Interviewer: The target is an endonuclease from Bacteroidota.

Target sequence: MLAEQEAVLFLTQKGHTILQRNWRFKALEIDIISQIGPYIVFTEVKRISSFSPKALQEKINSVKQTRLMRAAAEYMRIFVTADMEYRFDVICYSKNANPIHIEAAFYPNI

Starting minibinder: QFKKVKLEAEVGPDFKSVKVEQLSPVNKDGWVDARLTLTDQDGKETTIDIAVKPGSRIFVINKLPQ

Structure prediction before any mutation:
Amino acid sequence: MLAEQEAVLFLTQKGHTILQRNWRFKALEIDIISQIGPYIVFTEVKRISSFSPKALQEKINSVKQTRLMRAAAEYMRIFVTADMEYRFDVICYSKNANPIHIEAAFYPNI
Amino acid sequence: QFKKVKLEAEVGPDFKSVKVEQLSPVNKDGWVDARLTLTDQDGKETTIDIAVKPGSRIFVINKLPQ
């Protein structure tokens, strides 16, 4: 099953407007860029074998957060002229369990 | 006992409810372990153990059919 396609459908059903899919900037890639309310949302989609705390933590930690944050900042600078907030979400898929959407899974410039 | 952090969870319409319980303190990498208890429309409970950062909001996406 195409986890990224399912994530786009889910975000759309939650009221997100999808702005970009698989956006690339130099060596950086963002899976989904969307907008909901005052937020531009940068979403990474991950497949995991189980939702055990260690497996989930490992998959979310594998997100290249620093590179993603730089790409997101550049997207905001180039394409967003309004005073918008932004956040980073993760959607995790497992074959035999419901997918989990984690809003604000990590913070810019923590 | 450990310092409680704010954890929120929601479910889609295939579920009646969810509750979230913090299982651990914030570890050195900034994660907490949490347990989600999902109640389906028939009242059956299922649990999921996850790890998240404080301030994350968790949404369990509706189960796809069959």

Designer: Every structure and binding effect here is computed rather than measured, however plausible it seems.

Interviewer: The binder's loop residue Ser56 hydrogen-bonds to the backbone of target Ala104. Is S56A worth making?

Designer: Probably, yes. A large gain in binding is predicted. Ala56 only grazes target Ile102, Glu103 and Ala104, but binder Asp49 gains a backbone hydrogen bond with target Ser52, and binder Ile50 meets target Phe51. Dropping the hydroxyl may let the binder settle more closely. This mutant becomes the parent.

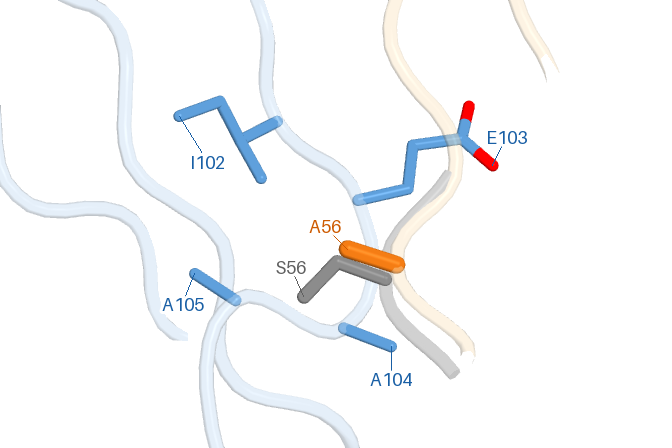
S56A near target Ile102 to Ala105, with the old side chain gray, the new one orange and target residues blue. Dashes in these pictures mark polar contacts in a single prediction; only those that persist from model to model count as bonds in the text.

Interviewer: Val60, in the binder's fifth strand, rests against target Asn98. Is V60I stronger or weaker than the parent?

Designer: Weaker, by prediction. Ile60 keeps Asn98 and also reaches target Ile100, but the extra carbon may crowd the neighboring strand pairing. Valine stays.

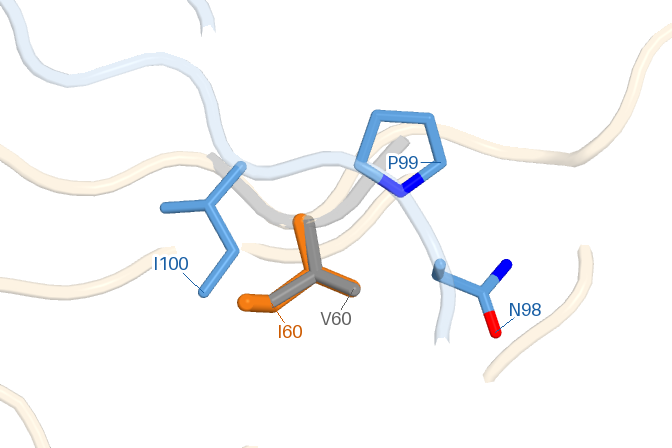
V60I beside target Asn98, Pro99 and Ile100.

Interviewer: The binder's loop residue Lys53 just brushes target Gln65 and Ala105. How does K53E change predicted affinity?

Designer: It falls sharply. Glu53 forms a salt bridge with target Lys64 and lies against Phe106 and Tyr107, while the Ser52 and Phe51 contacts disappear. Reversing the charge may pull the loop into a poorer position. Lysine stays.

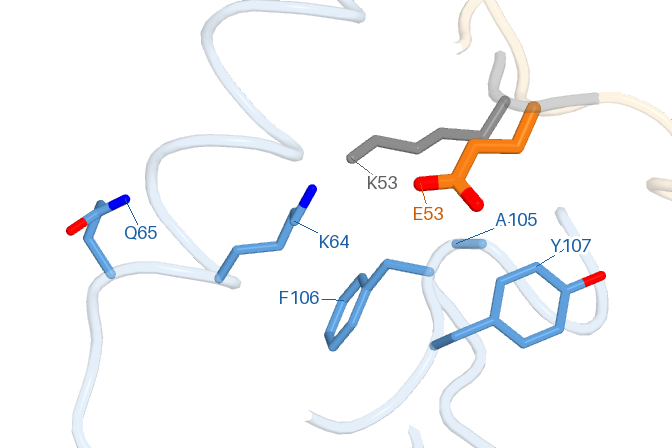
K53E with target Lys64, Gln65, Phe106 and Tyr107.

Interviewer: Ile50, in the binder's fourth strand, nestles against target Phe51 and Leu56. Will I50K bind worse?

Designer: Yes, far worse in the prediction, so isoleucine remains. No reliable binding arrangement emerges. The likely problem is burying a charge against hydrophobic side chains that cannot replace the water it gives up.

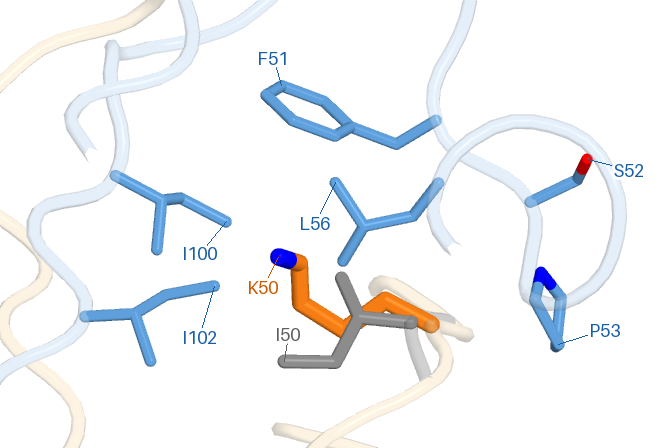
I50K laid onto the parent's pose, near target Phe51, Leu56, Ile100 and Ile102.

Interviewer: Asp33, in the binder's third strand, touches target Pro53. Is there a case for D33V?

Designer: Not for binding; no real change is expected. Val33 still touches Pro53. The binder gains hydrogen bonds to target Asn98 and Asn96 but loses the Ser52 and Phe51 contacts, changes that may offset each other. The parent stands.

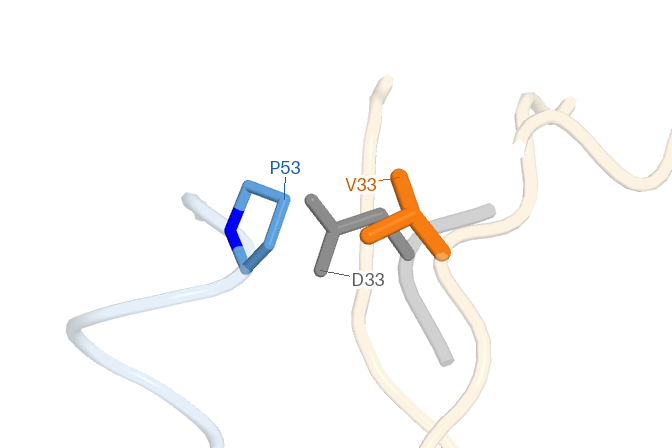
D33V beside target Pro53.

Interviewer: How does D33I, a larger substitution against that same proline, compare with the parent?

Designer: It is predicted to be about on par, and is not kept. Ile33 holds the Pro53 contact, and the shifts elsewhere resemble valine's, without the Asn96 bond. Extra hydrophobic surface apparently earns little here.

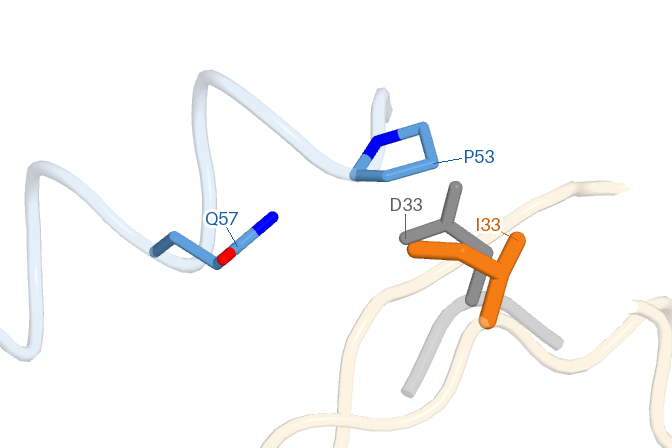
D33I near target Pro53 and Gln57.

Interviewer: Binder Ala56 lightly touches target Ile102, Glu103 and Ala104. Describe the effect of A56I on predicted affinity.

Designer: It drops steeply, and the model finds no convincing placement for the binder. Alanine's sparse contacts need not mean spare room: a branched side chain probably cannot fit so near the target backbone. Alanine stays.

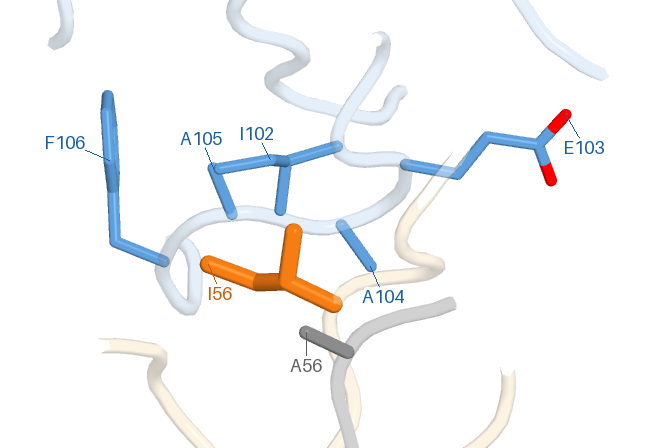
A56I laid onto the parent's pose, beside target Ile102 to Phe106.

Interviewer: Asp49, in the binder's fourth strand, pairs backbones with target Ser52 and touches Pro53. Does D49L bind worse?

Designer: Yes, the prediction is worse, so aspartate remains. Leu49 keeps both contacts, though binder Ile50 loses target Phe51. That also happens harmlessly in the Asp33 mutants, so the contacts do not settle the cause.

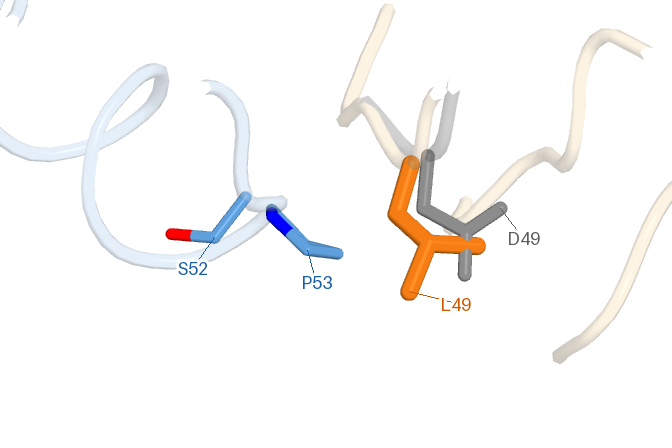
D49L beside target Ser52 and Pro53.

Interviewer: Back at binder Asp33, against target Pro53, is the uncharged but polar D33Q worthwhile?

Designer: Not for binding, which is expected to stay about the same. Gln33 touches Pro53, with the same shifts elsewhere as isoleucine. The proline seems indifferent to this neighbor's polarity. The parent is unchanged.

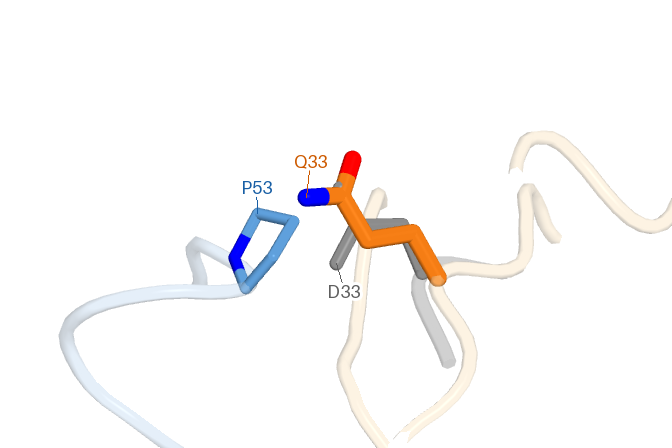
D33Q beside target Pro53.

Interviewer: The binder's loop residue Phe15 leans on target Asn98. Is F15H stronger or weaker?

Designer: Neither; it is modelled as roughly level with the parent. His15 hardly reaches Asn98, which suggests that the phenylalanine contact contributes little. Phe15 stays.

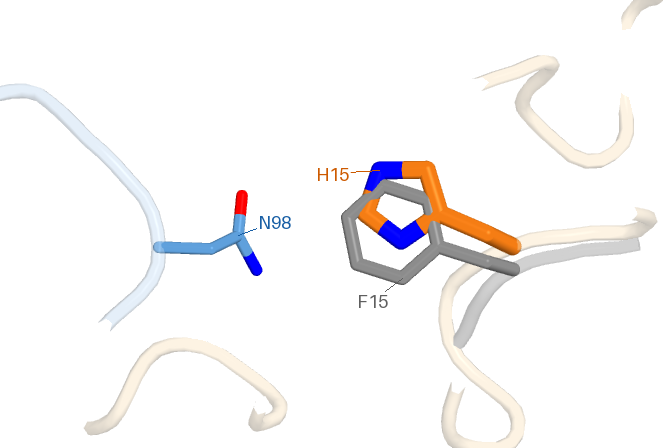
F15H near target Asn98.

Interviewer: Returning to binder Val60 and its contact with target Asn98, what does V60L do to predicted affinity?

Designer: It falls. Leu60 trades Asn98 for target Ile100, and new hydrogen bonds from binder Asp14 to Asn98 and binder Lys63 to target Asn96 do not rescue it. As with isoleucine, the side chain seems too large. Valine remains.

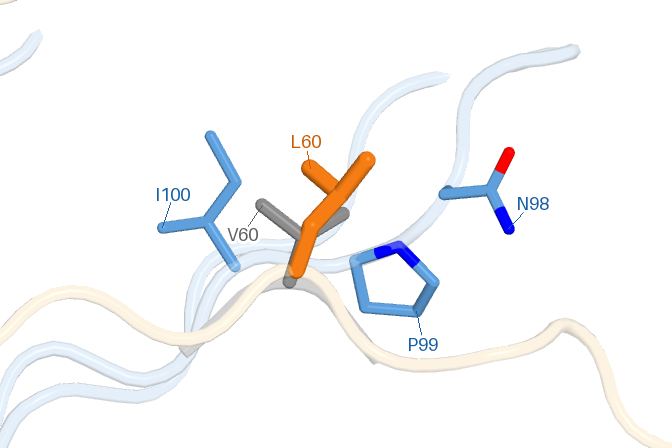
V60L beside target Asn98, Pro99 and Ile100.

Interviewer: The binder's loop residue Ile61 contacts target Phe10, Pro99 and His101, and its backbone hydrogen-bonds to Asn98 and Pro99. Is I61N going to bind worse?

Designer: No, it is predicted to bind better. Asn61 gives up His101 but keeps the rest. Hydrogen bonds appear from binder Asp14, Lys53 and Lys63 to target Asn98, Gln65 and the Asn96 backbone, respectively. Asparagine accommodates turns more readily than isoleucine, which may help the loop settle. This is the new parent, carrying S56A and I61N.

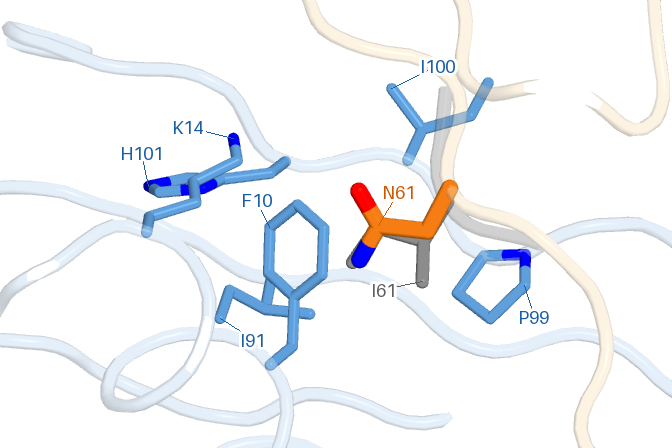
I61N among target Phe10, Pro99 and His101.

Interviewer: Binder Lys53 now hydrogen-bonds to target Gln65 and rests on Phe106. Is K53R worth making?

Designer: Probably not; binding is predicted to fall. Arg53 keeps Phe106 and reaches target Ile110 but loses the Gln65 bond. Since glutamate also fares poorly, lysine's shape probably matters as well as its charge, and it stays.

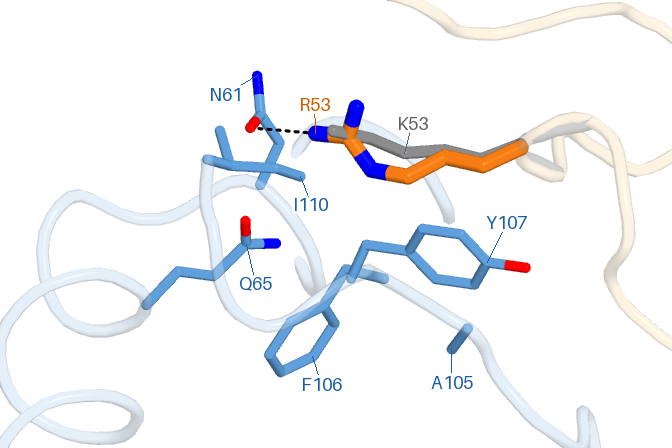
K53R with target Gln65, Phe106 and Ile110.

Interviewer: With binder Phe15 still against target Asn98, is F15Y stronger or weaker than the parent?

Designer: About on par, by prediction. Tyr15 keeps the contact and adds a hydrogen bond to Asn98, which may merely replace one with water. Phenylalanine is retained.

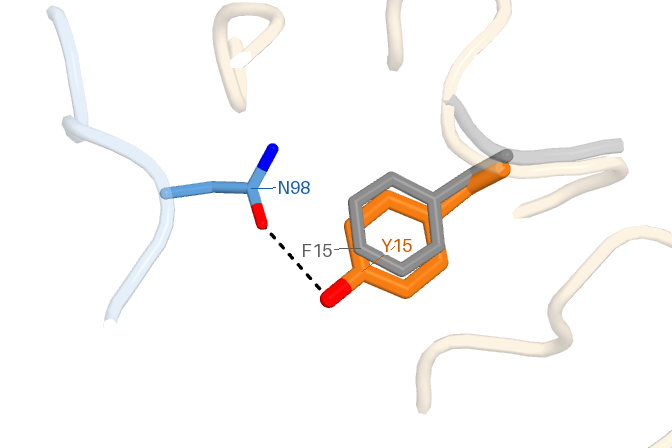
F15Y beside target Asn98.

Interviewer: Binder Asn61 touches target Phe10 and Pro99, with backbone bonds to Asn98 and Pro99. How does predicted affinity respond to N61W?

Designer: It falls. Trp61 keeps those contacts and adds target Ile91, Tyr93, Ile100 and His101, while binder Asn62 bonds to Asn98. But binder Asp14 and Lys53 lose their hydrogen bonds, and Ile50 leaves target Phe51. The ring may be accommodated at the expense of the wider fit. Asparagine stays.

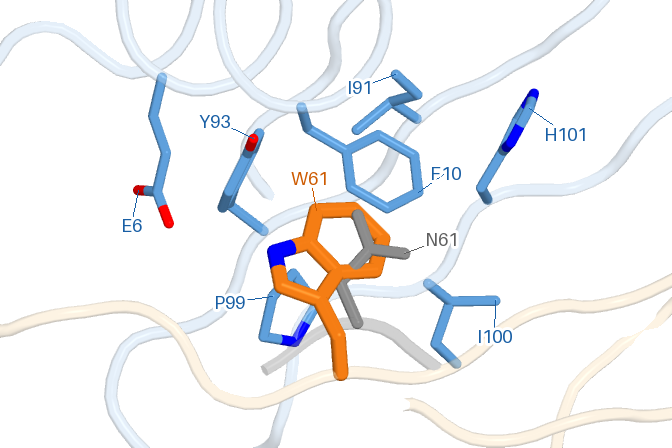
N61W among target Phe10, Ile91, Tyr93, Pro99 and His101.

Interviewer: Binder Ala56 skims target Ile102 through Ala105. Will A56W bind worse?

Designer: Yes, much worse in the prediction. Trp56 contacts target Ile60, Ile102 and Ala105, hydrogen-bonding to the Ala105 backbone, and binder Ile58 meets Ile102. However, binder Asp14, Asn27 and Asp33 lose target Asn98, Gln57 and Pro53, respectively. The bulk probably levers the binder out of position, so alanine remains.

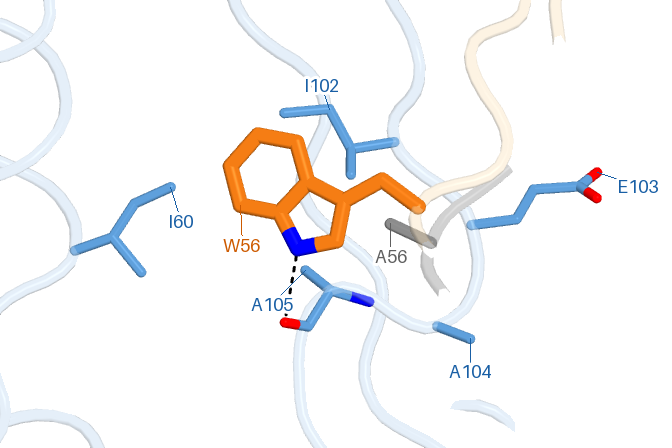
A56W with target Ile60, Ile102 and Ala105.

Interviewer: Which design comes out best overall?

Designer: The one with S56A and I61N, which has a confidently modelled interface and is predicted to bind far better than the start.

Final sequence: QFKKVKLEAEVGPDFKSVKVEQLSPVNKDGWVDARLTLTDQDGKETTIDIAVKPGARIFVNNKLPQ

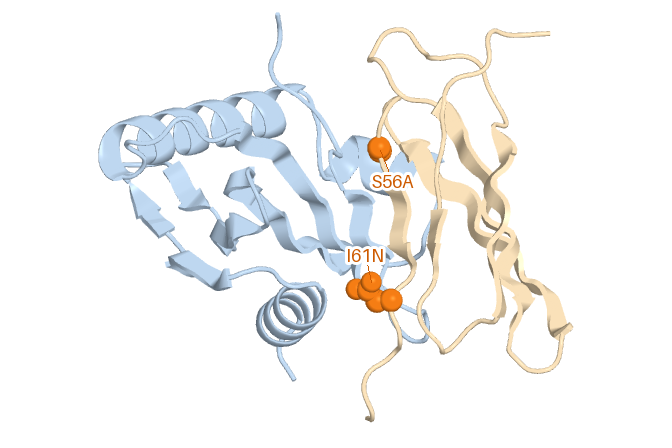
The final complex, with the target pale blue, the binder pale orange and the S56A and I61N side chains as orange spheres.

Interviewer: What does this target want from a binder?

Designer: The predictions favor backbone pairing supported by hydrophobic packing. Binder Arg57, Phe59 and Asn61 pair with target Glu103, His101 and Pro99, and binder Asp49 pairs with target Ser52. Binder Ile48, Ile50 and Val52 cover target Phe51, Ile100 and Ile102, although only Ile50 is tested among those three.

On the binder, they favor a tiny nonpolar alanine at 56, a hydrophobic side chain at 50, compact valine at 60 and small, polar asparagine at 61. Lysine suits 53, where it can reach target Gln65, and aspartate is preferred over leucine at 49. Positions 15 and 33 tolerate every replacement tried.

They argue against bulk at 56, 60 or 61, a positive charge at 50, and glutamate or arginine at 53. Extra contacts at one residue can come with weaker predicted binding, so the fit of the whole interface is the better guide.